Target, a B30.2/SPRY domain-containing protein from Elasmobranchii: MCFPVPALLTLDPLTANAHLILSGDGTEVKVGEKQEDIPDNPERFSRWLSVLASEGYTSGRHSWEVDVGDSTVWQLGVAKASVPRKRGFAPFHWQESRKFFTPEPQAGVWALALQDGDYTALTSPPIELQVKNKLRRLGVFLDYSEGQVSFYNADDVSHLYTFKDTFTEAIYPYFYIAHKGDTLKLISLGL

Starting design, a 63-residue minibinder: MSKDAEKIYKELAKLLAENKFARSQKEYVMSPDYVKDTAKDNGLELTEEEIQEVIEALKKEFQ

Folding the sequences together gives this model.
Amino acid sequence: MCFPVPALLTLDPLTANAHLILSGDGTEVKVGEKQEDIPDNPERFSRWLSVLASEGYTSGRHSWEVDVGDSTVWQLGVAKASVPRKRGFAPFHWQESRKFFTPEPQAGVWALALQDGDYTALTSPPIELQVKNKLRRLGVFLDYSEGQVSFYNADDVSHLYTFKDTFTEAIYPYFYIAHKGDTLKLISLGL
Amino acid sequence: MSKDAEKIYKELAKLLAENKFARSQKEYVMSPDYVKDTAKDNGLELTEEEIQEVIEALKKEFQ
Repeated sequence: MCFPVPALLTLDPLTANAHLILSGDGTEVKVGEKQEDIPDNPERFSRWLSVLASEGYTSGRHSWEVDVGDSTVWQLGVAKASVPRKRGFAPFHWQESRKFFTPEPQAGVWALALQDGDYTALTSPPIELQVKNKLRRLGVFLDYSEGQVSFYNADDVSHLYTFKDTFTEAIYPYFYIAHKGDTLKLISLGL
Repeated sequence: MSKDAEKIYKELAKLLAENKFARSQKEYVMSPDYVKDTAKDNGLELTEEEIQEVIEALKKEFQ
């Protein structure tokens, strides 16, 4: 009789923007030079420096951590399976959702962000978070049936933010990283 | 530069001026792939020379 082995969570290279470099074991991502011969398959983000994890969830409770290290610009959370892959940034006066993509719950993204030293929840409009200590590891908890995505500082287990919504698609861990030299590392919580 | 290239330059310049996440990935926004995709979204196809003109103009403004 075999006991189940905890699933390892990895980044999906088919979804990764062509300028993102994944580690061989699929747990790290950084911004680099465009890799040659990377196809523009439908699943691949082509306008945002984003990538999804390989596994999406349709039920249950799931958690993982992301080691953000000294990275200066990121977005981390979850995205619905149908999140746009090919749409660019909305201009100041955006009106057509079919042409543009803004990471927010209405577009199927539930994420926190770091930029310019500020932590925000990517709501509409975004909400600034008061983070007492510099965040080194971000904990993410998904409760699919409750429609909740919760975020924690993994170092001291302090709560940062919780989105509440209704999920109707598979929900994937979502990663965005913008600066060359920055790295994100996905840490599976093997239970 | 051509009217088509100027349209794409103006769109990307406005984006970089107004969107902080676009600025955070400005090297990618100013890449040939991104410029080409932006033109495609507008129903345009730029030559390689036009793409480079857009990129150089953006670099002058946002470096």

The site is made mostly of target loops, with strand residues such as Q115 and Y176 alongside. It offers aromatic and aliphatic surface at F89, F92 and L49, and positive charge at K34 and R47. The starting binder meets it with residues from four helices and the loops between them. None of these binders has been made or tested, and all structures and binding effects are computed.

Problem: What does N42S, in the binder's fourth helix, do?

Solution: It is predicted to be harmless, with no clear gain, and the starting design remains the incumbent. Neither asparagine nor serine holds a steady contact here. Elsewhere, binder Y28 gains a hydrogen bond to the backbone of target R47 and binder V29 meets target F89, without changing the outcome.

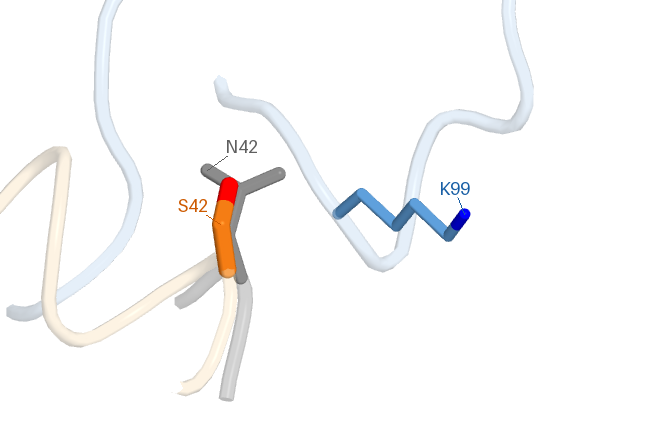
N42S near target K99, with the old side chain in gray, the new one in orange and target residues in blue. Only one of the repeated predictions is pictured each time, with dashes for its possible hydrogen bonds; the text goes by what most predictions agree on, which may be fewer bonds.

Problem: How does D33W, in the same helix, fare?

Solution: Predicted affinity decreases, so the edit is dropped. Aspartate lies against target K34 and forms a salt bridge with it. Tryptophan rests on target H19 and K34 but has no charge to offer the lysine, and binder F21 loses touch with target Y176. The added bulk seems a poor trade for the ion pair, even though binder D37 gains a salt bridge with target R47.

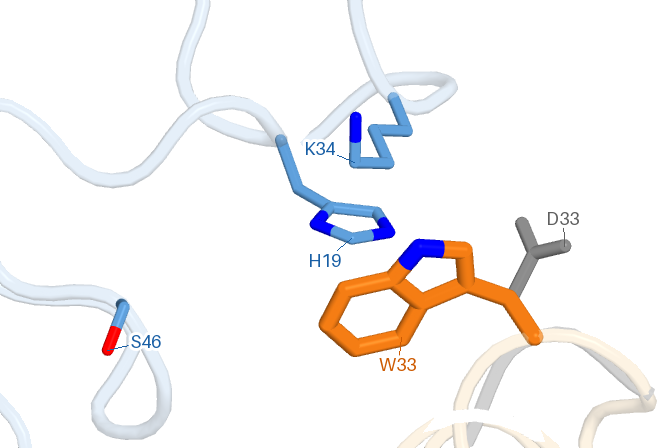
D33W with target H19, K34 and S46, the old binder laid onto the new pose.

Problem: What follows from E18I in the first helix?

Solution: Predicted affinity is about the same, and the incumbent stays. Glutamate leans on target F92 and hydrogen-bonds to its backbone. Isoleucine keeps only the packing, which suggests that the hydrogen bond is dispensable.

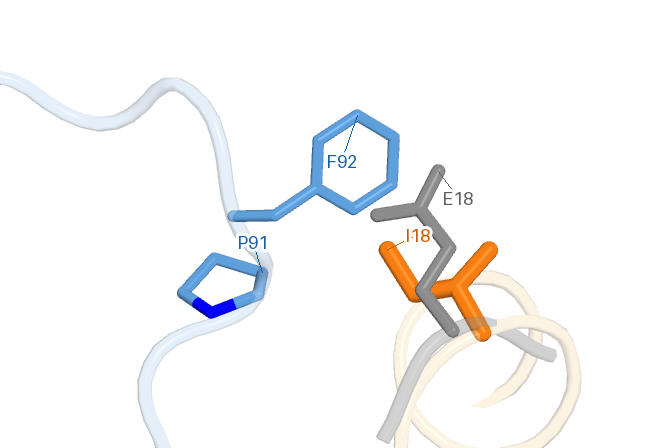
E18I beside target P91 and F92.

Problem: What about K14S, one turn earlier?

Solution: This edit is computed to be neutral and is not kept. Lysine has no lasting partner on the target, and serine only grazes target P91 and F92, so little is lost or gained.

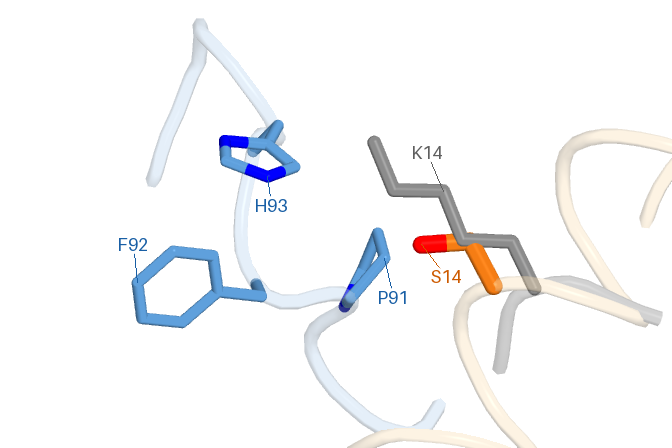
K14S with target P91, F92 and H93.

Problem: And K14R at the same position?

Solution: The variant is predicted to bind about as well as the incumbent, which stays. Unlike lysine, arginine settles against target F92. Binder F21 also exchanges target V73 and Y176 for F89, and binder S24 packs against target Q115. With serine and arginine both tolerated, position 14 appears to matter little.

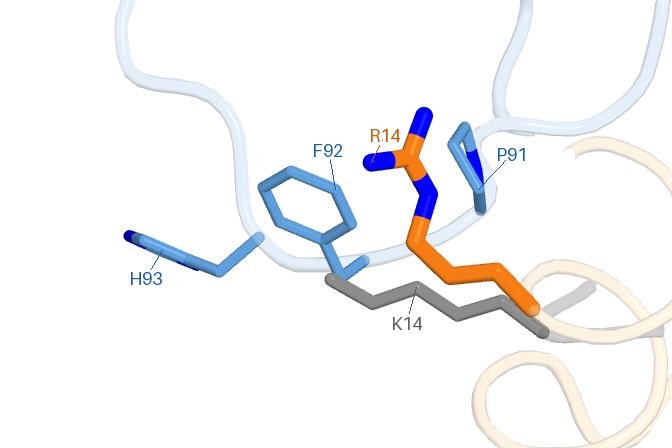
K14R next to target P91, F92 and H93.

Problem: What happens with Q25K, in the loop after the second helix?

Solution: The variant is predicted to bind far worse and is discarded. Glutamine sits among target L49, F89 and Y176 and hydrogen-bonds to the tyrosine. The lysine variant cannot be placed on the target with confidence, so its contacts are unknown. A plausible reading is that this largely nonpolar recess suits a neutral amide and disfavors a charge.

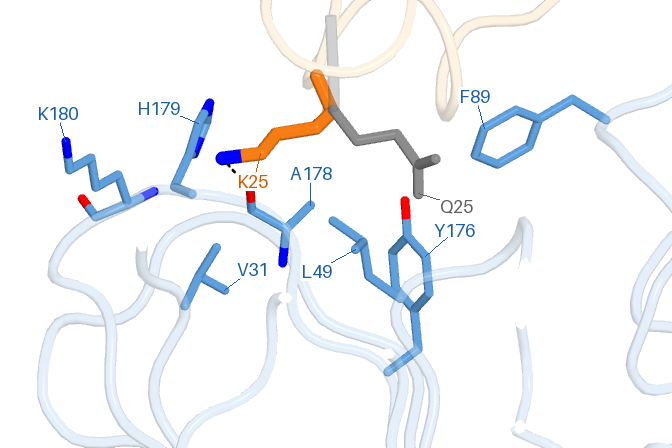
Q25K among target L49, F89, Y176 and K180.

Problem: What is the effect of S24A, in the second helix?

Solution: Predicted affinity increases greatly, and this variant becomes the incumbent. Serine touches target V73 and hydrogen-bonds to target Q115, whereas alanine simply nestles against Q115. Binder F21 also shifts, leaving target V73, Q75 and Q115 for F89, P103 and L122. That more hydrophobic seat for the ring may explain the gain, perhaps helped by alanine's preference for helices.

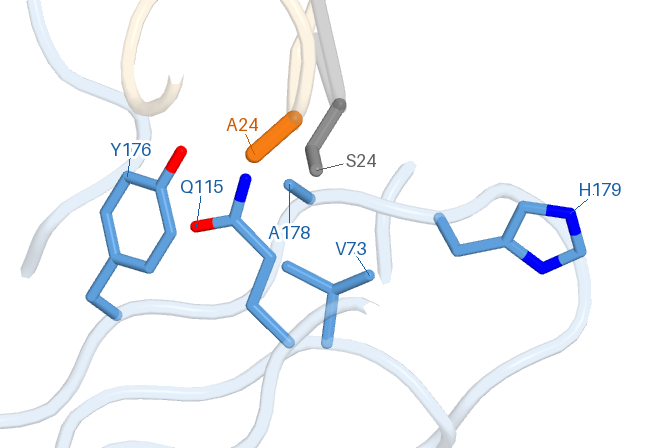
S24A with target V73, Q115, Y176 and H179.

Problem: On the S24A background, what does E27D in the third helix do?

Solution: It is computed to be favorable and joins S24A in the incumbent. Glutamate only brushes target K180, and the shorter aspartate has no steady target contact. The contacts do not explain the improvement.

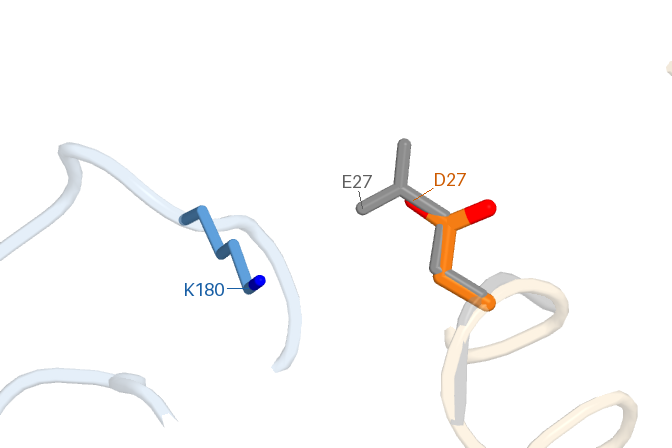
E27D near target K180.

Problem: How does D33N compare with the incumbent?

Solution: Predicted affinity is lower, so D33 stays. In the incumbent, aspartate hydrogen-bonds to target H19 as well as forming its salt bridge with target K34. Asparagine still lies against K34 but loses both polar interactions. Because it is nearly the same shape as aspartate, the result points to the negative charge, as D33W also suggests.

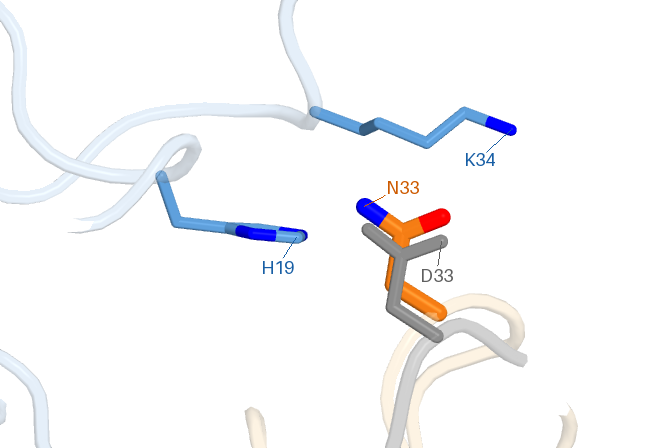
D33N beside target H19 and K34.

Problem: What comes of reversing a charge with E18K?

Solution: The edit is predicted to be harmless, but it offers no advantage and is left out. Glutamate now only packs against target F92, and lysine does likewise. Acidic, basic and branched side chains all serve here, probably because each can lay some carbon against the ring.

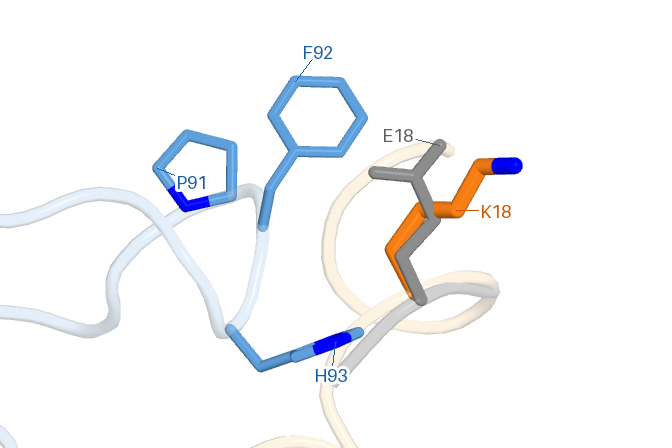
E18K with target P91, F92 and H93.

Problem: How does Y28Q, in the third helix, turn out?

Solution: It is predicted to be harmful and is not adopted. Tyrosine spans target N17, H19, S46, R47 and L49, hydrogen-bonding to N17 and the S46 backbone. Glutamine retains only the packing with H19 and L49, and binder D33 loses its bond to target H19. A new salt bridge from binder D37 to target R47 does not make up the difference. Glutamine probably lacks the breadth and reach to fill this spot.

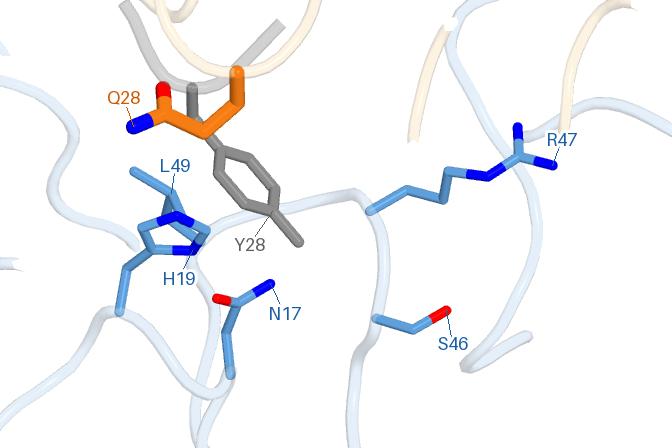
Y28Q among target N17, H19, S46, R47 and L49.

Problem: What does F21V do in the second helix?

Solution: The variant is predicted to bind worse, and phenylalanine is retained. In the incumbent its ring lies among target W48, F89, P103 and L122, while valine reaches only W48 and F89. Nearby, binder A24 trades target Q115 for V73, and binder Q25 stops packing against target Y176. The pocket seems to need a hydrophobic side chain large enough to fill it.

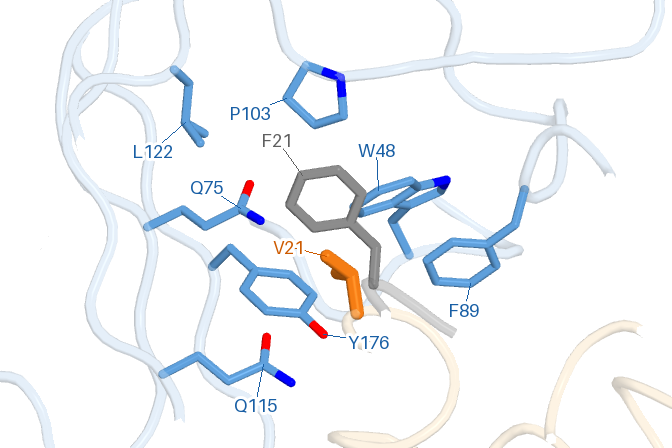
F21V with target W48, F89, P103 and L122.

Problem: What is the result of Q25R?

Solution: Predicted affinity decreases sharply, and the incumbent stands. Glutamine now hydrogen-bonds to the backbone of target R47 and L49 as well as to Y176. Arginine loses these bonds and the packing with F89 and Y176. It still touches L49 and bonds to the backbone of target A178, but brings its charge close to target K180. Binder F21 also leaves target P103 and L122, and new contacts from the first helix do not compensate. As with lysine, a long cation seems ill suited to the glutamine's place.

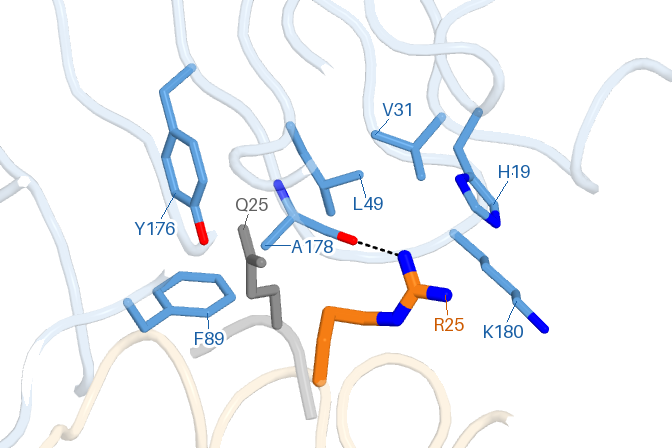
Q25R among target L49, F89, Y176, A178 and K180.

Problem: What about D37L, in the fourth helix?

Solution: Predicted affinity is higher, so the incumbent now carries S24A, E27D and D37L. Aspartate makes only glancing contact with target S46 and R47, whereas leucine packs against both. The backbone of binder A24 gains a hydrogen bond to target H179, while binder Y28 loses its bond to target N17. Leucine may suit the nonpolar stem of R47, whose charge is already paired with binder D41.

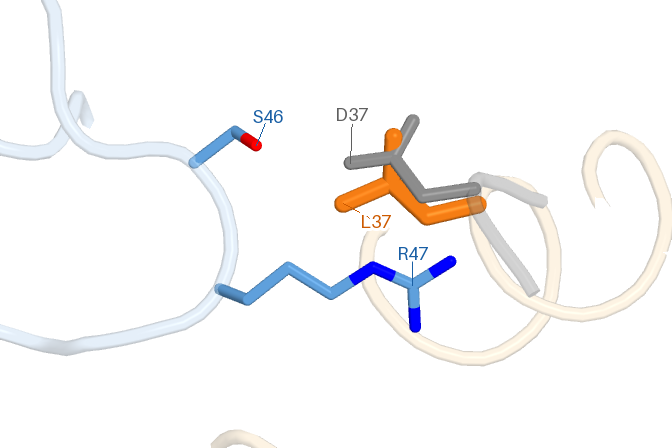
D37L beside target S46 and R47.

Problem: What does E11K do in the first helix?

Solution: Predicted affinity is essentially unchanged, and the edit is not carried forward. Neither side chain engages the target steadily, which is probably why the charge reversal matters so little.

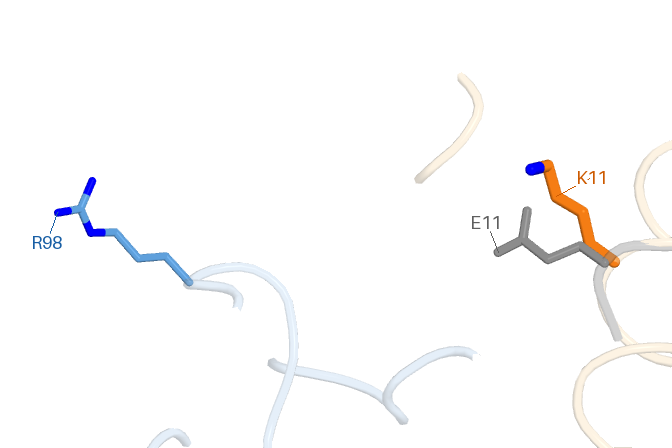
E11K near target R98.

Problem: How does Y28H fare?

Solution: It is computed to be strongly unfavorable, so tyrosine stays. Histidine keeps the contacts with target H19 and L49 but loses those with N17 and R47, along with the hydrogen bond to the S46 backbone. Aromatic character alone is apparently not enough, as the smaller ring lacks tyrosine's reach.

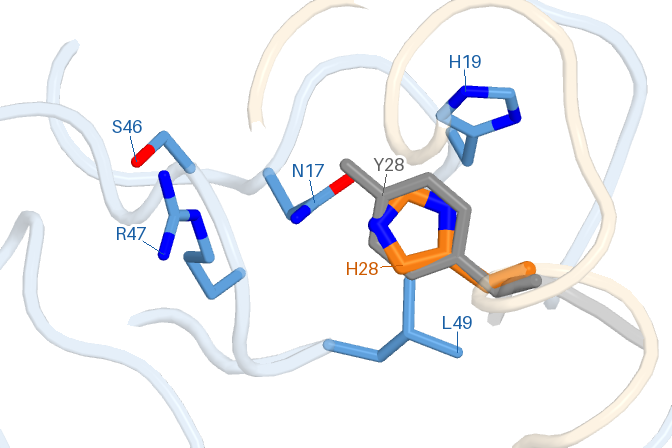
Y28H with target N17, H19, S46, R47 and L49.

Problem: And Y28L?

Solution: This variant is predicted to bind far worse and is set aside. Leucine touches only target H19 and L49, and the backbone bond from binder A24 to target H179 disappears. Glutamine, histidine and leucine differ in chemistry yet shrink to the same footprint. This suggests that the site rewards tyrosine's long ring and terminal hydroxyl, though these variants do not separate the two features.

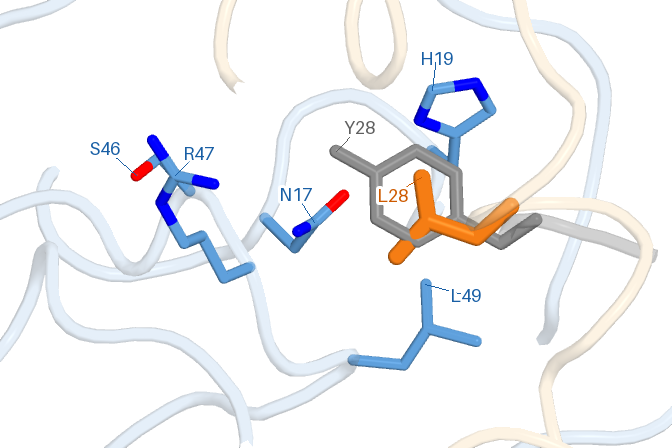
Y28L among target N17, H19, S46, R47 and L49.

The best design overall carries S24A, E27D and D37L. It is predicted to bind far better than the starting design, and its interface is modelled with confidence.

Final design: MSKDAEKIYKELAKLLAENKFARAQKDYVMSPDYVKLTAKDNGLELTEEEIQEVIEALKKEFQ

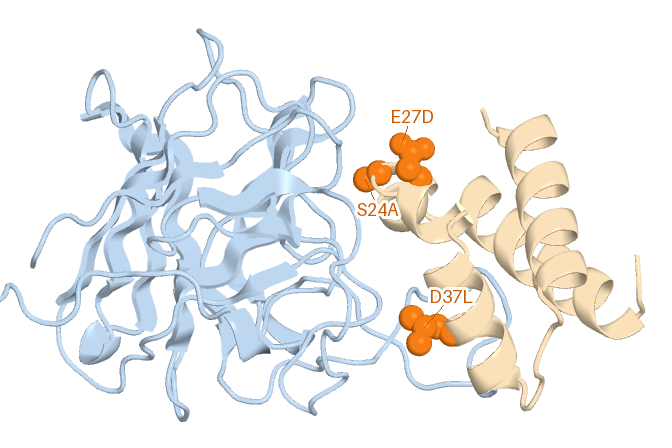
The whole final complex, with the target in pale blue, the binder in pale orange and the side chains that differ from the start as orange spheres.

Against this target, the predictions favor an interface built on binder positions 21, 25 and 28. Position 21 wants a large hydrophobic side chain such as phenylalanine among target W48, F89, P103 and L122. Position 25 wants glutamine's neutral amide, bonding to target Y176 and the backbone of R47 and L49. Position 28 wants tyrosine, reaching across target H19 and L49 to the S46 backbone.

Around these, the predictions favor alanine at binder position 24 against target Q115, aspartate at 33 for target K34 and H19, and leucine at 37 against target S46 and R47. Aspartate is also preferred at 27, for reasons the contacts leave open. Binder L15, N19, A22 and Y34 surround target F89, and binder D41 pairs with target R47, but no edit probes their importance. Binder positions 11, 14, 18 and 42 tolerate the substitutions tried. The changes predicted to be harmful, and so best avoided, are a positive charge at 25, a smaller side chain at 21 or 28, and loss of the negative charge at 33.